Substitutions in a nanobody against a Spirosoma agri P-loop protein

A loop tryptophan, offering a broad ring beside helices rich in acidic side chains, stood out in this site on the CR006 P-loop domain-containing protein of Spirosoma agri. All structures and binding effects described here were computed, and none is an experimental finding.

Target sequence: MKDKIIIFDDPLSSLDYNRRRRTVREIIKLVSKAKQVIVLSHNDALVHELYCAREVKKSRISYYIGQIEQSSVLLPFDIEDHVKGKDHLNKSYKSLKNFLASPNLSNKNDCLENIRIALESSIKKKNFTLIENHNKTFTDLIKTLEENTAILFRGQNDKSKVIDTLRDLDSVSWPVHHGQACDIDMNWSNSPENITLEELKGYVEDTINLIDHVL

Starting nanobody: QVQLQESGGGLVQAGGSLRLSCAVSGSSFDIYRMGWYRQAPGKQREFVASIRRFGNIYYRDSVKGRFTISRDNAKNTVYLQMNSLKPEDTAVYYCNAKFYDPDDDGRPYRYWGQGTQVTVSS

Predicted complex (target, then binder):
Amino acid sequence: MKDKIIIFDDPLSSLDYNRRRRTVREIIKLVSKAKQVIVLSHNDALVHELYCAREVKKSRISYYIGQIEQSSVLLPFDIEDHVKGKDHLNKSYKSLKNFLASPNLSNKNDCLENIRIALESSIKKKNFTLIENHNKTFTDLIKTLEENTAILFRGQNDKSKVIDTLRDLDSVSWPVHHGQACDIDMNWSNSPENITLEELKGYVEDTINLIDHVL
Amino acid sequence: QVQLQESGGGLVQAGGSLRLSCAVSGSSFDIYRMGWYRQAPGKQREFVASIRRFGNIYYRDSVKGRFTISRDNAKNTVYLQMNSLKPEDTAVYYCNAKFYDPDDDGRPYRYWGQGTQVTVSS
């Protein structure tokens, strides 16, 4: 066994929680007994559970199989970031929907942050295989969308219009740089130009529309 | 250096119309959003209308149907056509322009005009 490489090719075909946990246990038992264990899977929960196991923490490596042009390639992959990104999208999206149901300014900074999180997570999720660096900020993701001709938008949306909308949404949550722009605002959080409820509602509606119908 | 200059304010009777203009000079970057804000004495500055480069438009609810914002991208100028003016529209109207600088890590910049007075008499 110690001189063997063990390959599991898609070892779980169901979403059954009990089967997944049993499969993970059996694979982990082999890690200490084999030279190498390789797991190929489309199941995010299986991959994440294997990756987070204490028994493999010092020896684990994860990749995804991507496509560059017409060739398959192994690309760096952070399964924890991927799973966190899905959770971040669900939470931020729900928060924005709750805001639309009862609009108020009491938590405007949280709302602006959720706009960024929801858009960033949606872009990463939709274009997972086309984005090579998943540590990119929202600003950098917008540049990636603009430059990459393989990334398409739903609903016959004009790319230039989508990019301009994303940049406006990026800018409302981005601190104004003090002393650089002849603006009288010295501190973004205390700016005399505070976002109004109508503006914030419009930005949240834009964000929801982008996530639901465009990205 | 970037400068915003409002014009078109003045005194008008209720029910009348005014057209505000704001020209931006000195910019080397595209202006992603231009807008109008207003401030009456003793009140907070409030949003009136904004327009993106490709025509996405937002209005304060109380001015919808009465005010129309438009822009001329070639002239970097935004307009606010104000019809059916009411005394509560009396304020100093400020132009705002927002730039996105890709060479400075995408940092947004905002510039304000000096304001133009609009007075609506009953």

Each round altered the parent, the best design up to that point.

Round 1 changed binder Asp30 to Arg in CDR1 and Asn56 to Ser in CDR2. Asp30 had no stable partner, and Asn56 grazed target Lys161 and Thr165. In the presence of these substitutions, predicted binding appeared enhanced, and this design became the parent. Arg30 formed a salt bridge with target Glu146, which also gained a hydrogen bond from binder Tyr100, while Ser56 sat free. A better charge match may have helped.

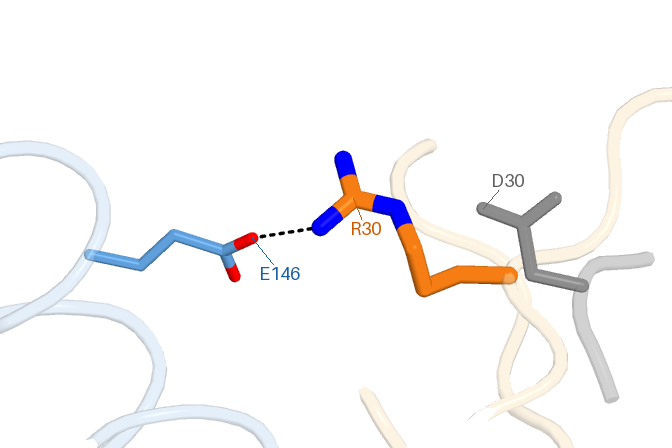
Binder Asp30 to Arg near target Glu146, with the old side chain gray, the new one orange and target residues blue. Throughout, dashed lines are the polar contacts of just the one model drawn; the text follows the consensus of the predictions, so the two can differ.

Round 2 changed Arg33 to Ile and, in CDR3, Tyr109 to Phe. Arg33 had bonded to target Asp168 and Tyr203, and Tyr109 had rested on target Ile184 and Met186. With both installed, the nanobody was predicted to be far inferior. No reliable complex emerged. Isoleucine could not supply arginine's polar bonds, a plausible cost.

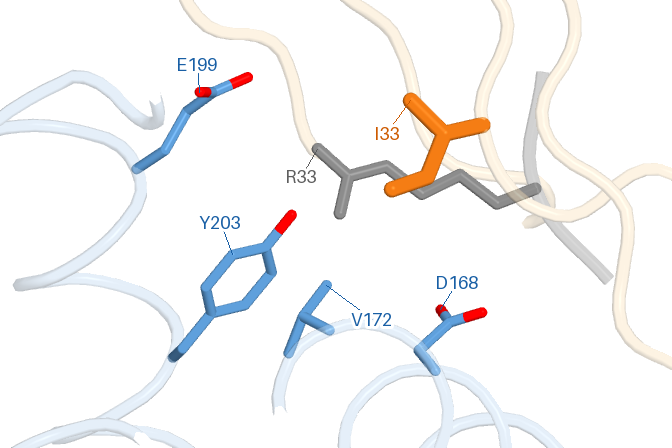
Binder Arg33 to Ile near target Asp168, Glu199 and Tyr203.

Round 3 changed Tyr109 to Glu and Arg110 to Leu. Both had engaged target Ile184 and Met186, and Arg110 had also formed salt bridges with target Asp183 and Glu193. With this pair, the modelled grip was worse. Glu109 found no partner and Leu110 lay against target Trp188, probably too little to repay the lost packing and charge pairs.

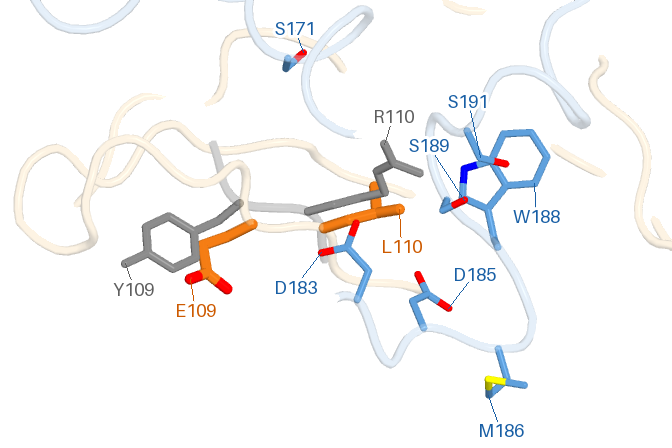
Binder Tyr109 to Glu and Arg110 to Leu near target Asp183, Met186 and Trp188.

Round 4 changed Arg53 to Gly in CDR2 and Asp104 to Phe in CDR3. Arg53 had paired with target Asp164, and the Asp104 backbone had bonded to target Lys143. In their presence, computed binding appeared diminished. The nanobody shifted, Gly53 only skimmed the surface and Phe104 held nothing. The missing salt bridge was a likely cause.

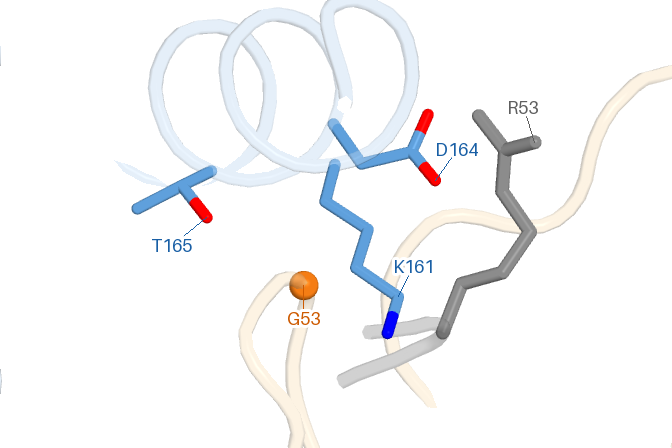
Binder Arg53 to Gly near target Lys161, Asp164 and Thr165, with the parent overlaid on the new pose.

Round 5 changed Asp104 to Gln and Tyr109 to Glu, at the contacts with target Lys143 and with target Ile184 and Met186, respectively. With these installed, a much poorer binder was predicted. Neither new residue kept a contact, and glutamate again seemed ill suited to that hydrophobic patch.

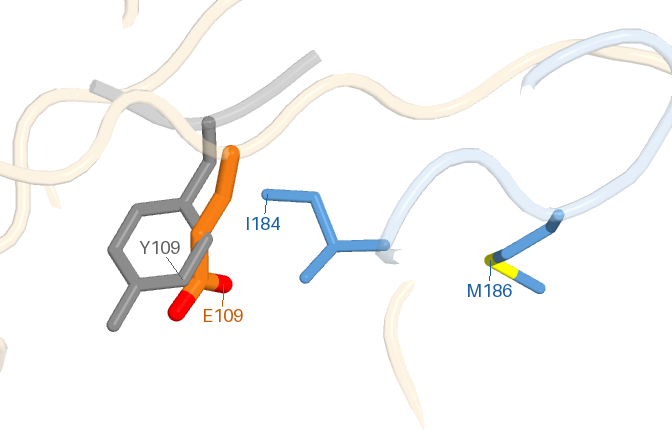
Binder Tyr109 to Glu near target Ile184 and Met186.

Round 6 changed Tyr109 to Val and Tyr111 to Asn. Together the rings had covered target Ile184, Met186 and Asn187. With these substitutions, the predicted grip was far worse. The nanobody could not be placed with confidence, perhaps because the smaller side chains covered too little of this stretch.

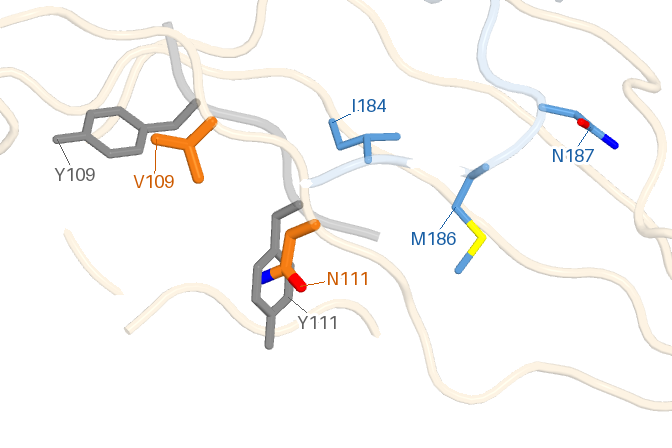
Binder Tyr109 to Val and Tyr111 to Asn near target Ile184, Met186 and Asn187.

Round 7 changed Pro102 to Lys and Arg107 to Ile in CDR3. Pro102 had brushed target Lys143, and Arg107 target Thr139 and Trp174. In the presence of both, predicted binding fell sharply. No dependable pose was found, which the loss of such light contacts did not explain.

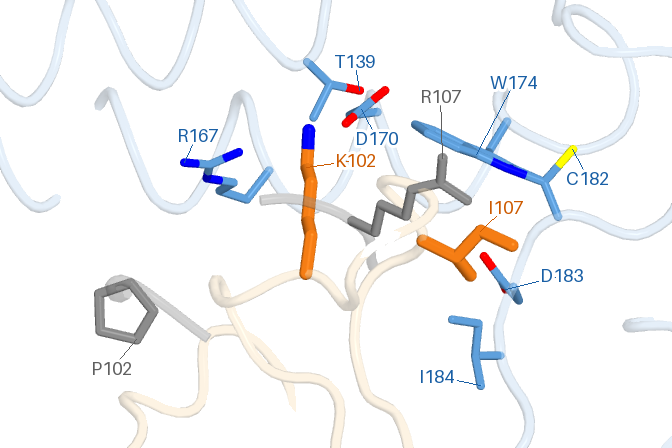
Binder Pro102 to Lys and Arg107 to Ile, overlaid on the parent's pose, near target Thr139, Arg167 and Trp174.

Round 8 changed Arg33 to Trp and Pro108 to Tyr. Arg33 had held target Asp168 and Tyr203, while Pro108 had lain against target Ser171 and Trp174 and shared a backbone bond with target Ile184. With these installed, the design was computed to be inferior. Trp33 hydrogen-bonded to target Asp168 and Tyr108 to target Asp170, apparently a poor trade for a salt bridge and proline's packing against tryptophan.

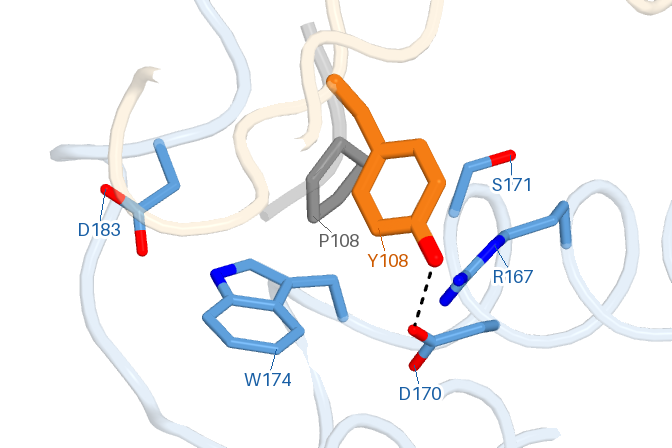
Binder Pro108 to Tyr near target Arg167, Asp170, Ser171 and Trp174.

Round 9 changed Pro102 to Glu and Arg110 to Lys. The proline had grazed target Lys143, and the arginine had paired with target Asp183 and Glu193. With both changes, the modelled grip weakened. Glu102 was unengaged and Lys110 leaned on target Asn190, so keeping the positive charge did not preserve the salt bridges.

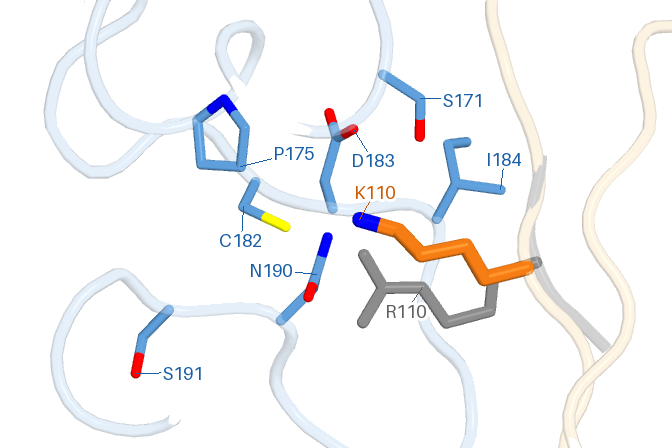
Binder Arg110 to Lys near target Asp183 and Asn190.

Round 10 changed Pro102, beside target Lys143, to Ala, and Gly106, whose backbone had bonded to target Arg167, to Glu. In their presence, predicted binding appeared greatly diminished. The pose moved and neither residue held a contact. Proline's rigidity and glycine's freedom to turn may have shaped CDR3.

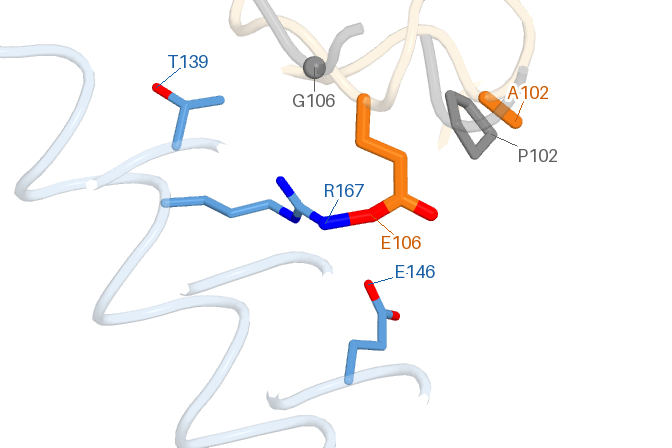
Binder Pro102 to Ala and Gly106 to Glu near target Thr139, Glu146 and Arg167.

Round 11, still on the round 1 parent, changed Phe54 to Asn and Asp105 to Tyr. Phe54 had covered target Ser160, Lys161 and Asp164, and Asp105 had just reached target Thr139. With these installed, the nanobody was predicted to be superior, and it became the parent. In a shifted pose, Tyr105 made backbone hydrogen bonds with target Thr139 and Trp174, and Asn54 approached target Asp206. Binder Ser50 bonded to target Glu199, while binder Arg30 and Arg33 lost their salt bridges to target Glu146 and Asp168. The gain may have come from this overall reseating.

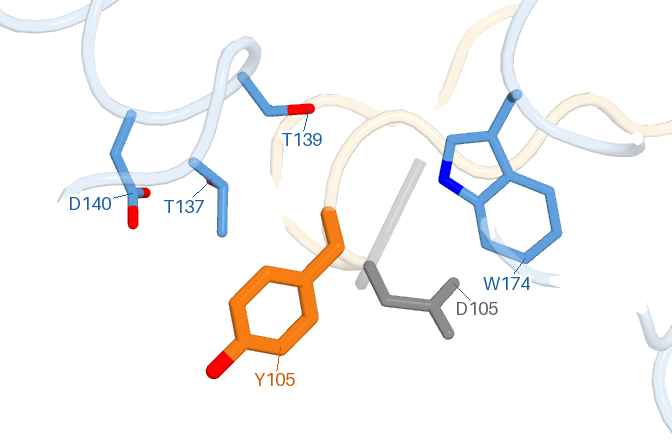
Binder Asp105 to Tyr near target Thr139, Asp140 and Trp174, with the earlier binder overlaid on the new pose.

Round 12 changed Asn54 to Ala and Arg110 to Asp. Asn54 had lightly touched target Asp206, and Arg110 by then only brushed target Asn187 and Ser191. With this pair, the computed grip was much worse. Asp110 bonded to target Ser189, but the nanobody moved, bringing its Arg30 near target Arg167. Repulsion there may have contributed.

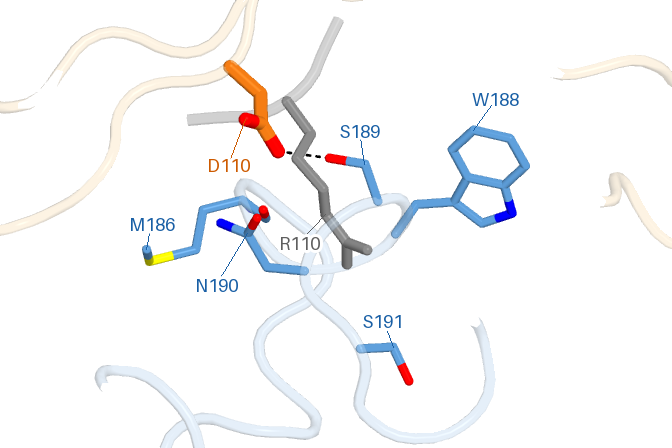
Binder Arg110 to Asp near target Trp188 and Ser189.

Round 13 changed Tyr100 to Met and the loosely engaged Arg110 to Lys. Tyr100 had nestled against target Arg167 and Ser171 and hydrogen-bonded to target Asp170. In the presence of both, modelled binding appeared reduced. Met100 kept only target Arg167, Lys110 met target Asp183, and binder Tyr32 let go of target Asp164 and Arg167. The loss seemed to extend beyond the substituted positions.

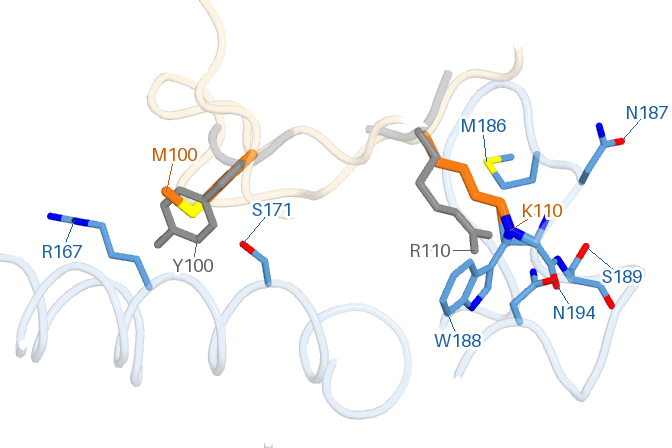
Binder Tyr100 to Met and Arg110 to Lys near target Arg167, Ser171 and Asn187.

Round 14 changed Lys98 to Ile and Tyr100 to Val. Lys98 had skimmed target Ser171 and Val172, close to the tyrosine's bond with target Asp170. With these installed, a roughly equivalent binder was predicted, and the parent stayed. Ile98 had no partner, Val100 grazed target Ser171, and binder Phe47 gained packing on target Glu199. The tyrosine's bond thus appeared dispensable here.

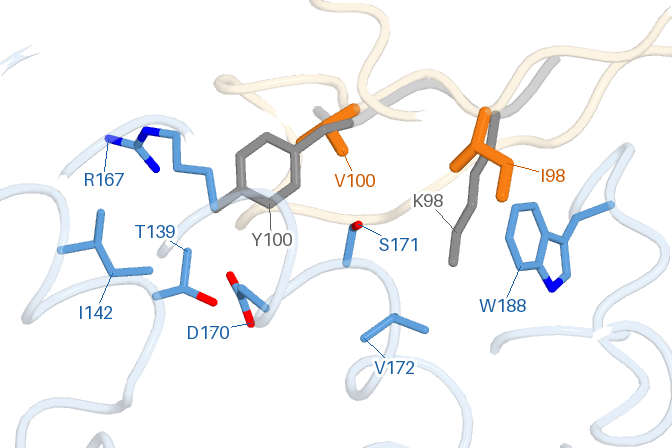
Binder Lys98 to Ile and Tyr100 to Val near target Asp170, Ser171 and Val172.

Round 15 changed Tyr105 to Ala and Pro108 to Ile. Both had contacted target Trp174, and Tyr105 also target Thr139. With these changes, the predicted grip was far weaker. Ile108 still lay on the tryptophan and added a backbone bond to target Ile184, but Ala105 scarcely reached the ring and binder Arg107 lost its packing there. A looser wrap around it was a possible cause.

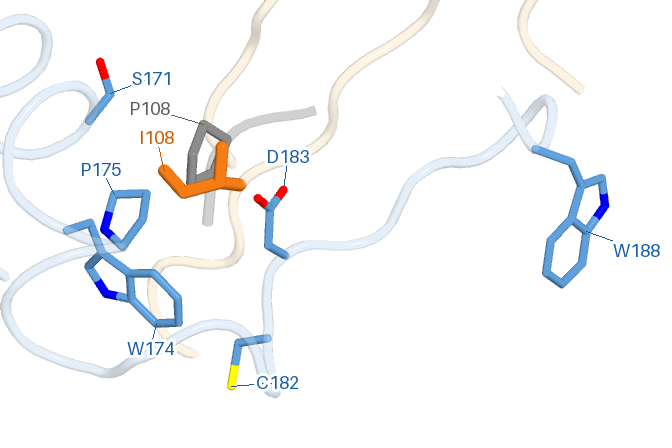
Binder Pro108 to Ile near target Ser171 and Trp174.

Round 16 changed Tyr58 to Lys and Pro102 to Tyr. Tyr58, in CDR2, had rested on target Glu198 and Glu199, and Pro102 had brushed target Thr139 and Lys143. In their presence, computed binding dropped steeply. No convincing complex formed, possibly because flat packing was lost or CDR3 was disturbed.

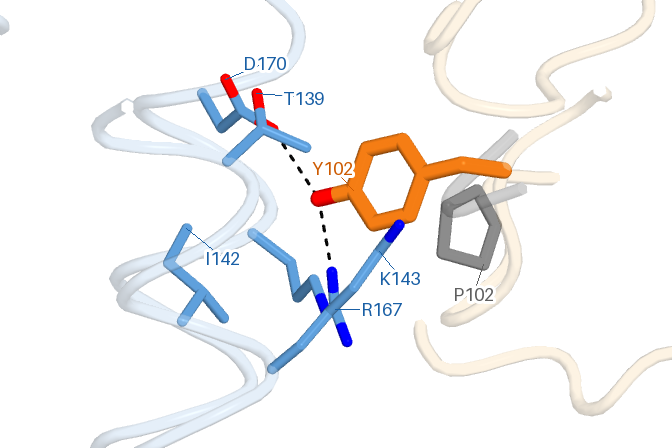
Binder Pro102 to Tyr near target Thr139, Lys143 and Arg167.

Round 17 changed Arg52 to Leu and Arg110 to Asp. Arg52 had formed salt bridges with target Asp168 and Asp206 and leaned on target Tyr203, while Arg110 had grazed target Asn187 and Ser191. With both installed, the design was predicted to be superior and was kept. The pose shifted, and Leu52 fitted against target Asp168 and Tyr203. Asp110 hydrogen-bonded to the target backbone at Met186, Trp188 and Ser189, and to that serine's side chain. A short carboxylate suits a loop's backbone amides, but given round 12, any benefit probably depended on the accompanying CDR2 residues.

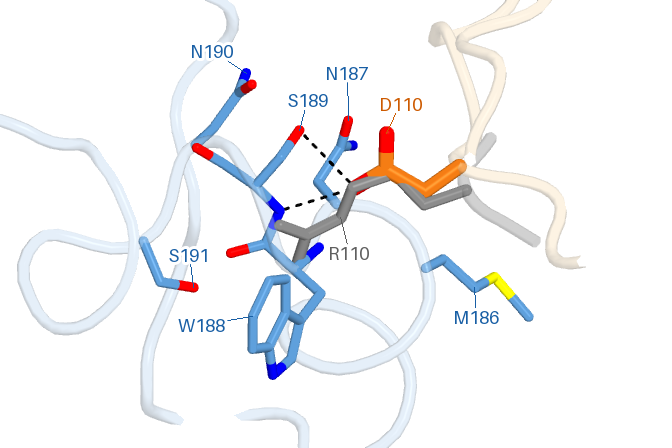
Binder Arg110 to Asp near target Met186, Asn187, Trp188 and Ser189.

The round 17 design was the best overall, with a confidently modelled interface and far better predicted binding than the start. It carried Arg30, Leu52, Asn54, Ser56, Tyr105 and Asp110.

Final nanobody: QVQLQESGGGLVQAGGSLRLSCAVSGSSFRIYRMGWYRQAPGKQREFVASILRNGSIYYRDSVKGRFTISRDNAKNTVYLQMNSLKPEDTAVYYCNAKFYDPDDYGRPYDYWGQGTQVTVSS

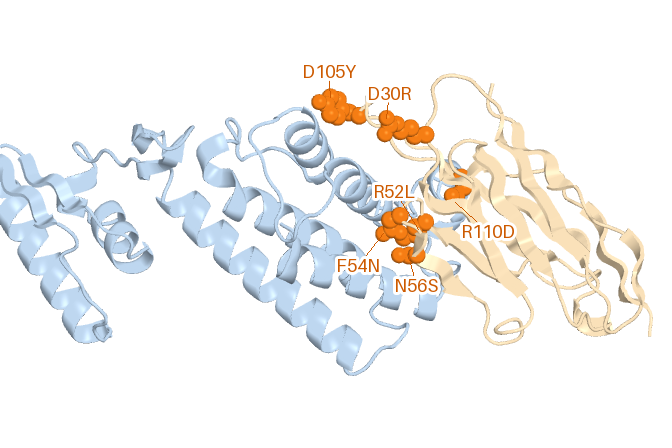
The final complex, with the target pale blue, the binder pale orange and side chains differing from the start as orange spheres.

Because substitutions came in pairs, the preference at any one position remained an inference. Along the target's acidic helices, the predictions favored binder Arg33 and Arg53 for salt bridges with target Glu199 and Asp164, small hydrogen-bonding side chains at binder positions 50, 54 and 56, and Leu52 and Tyr58 for packing against target Tyr203. In CDR3, they favored Tyr105 with Arg107 and Pro108 near target Trp174, Tyr109 on target Met186, and Asp110 against the target's Ser189 loop when Leu52 and Asn54 accompanied it. They disfavored designs that replaced binder Pro102, Gly106 or Pro108, removed Arg33 or Arg53, or put a charge at position 109.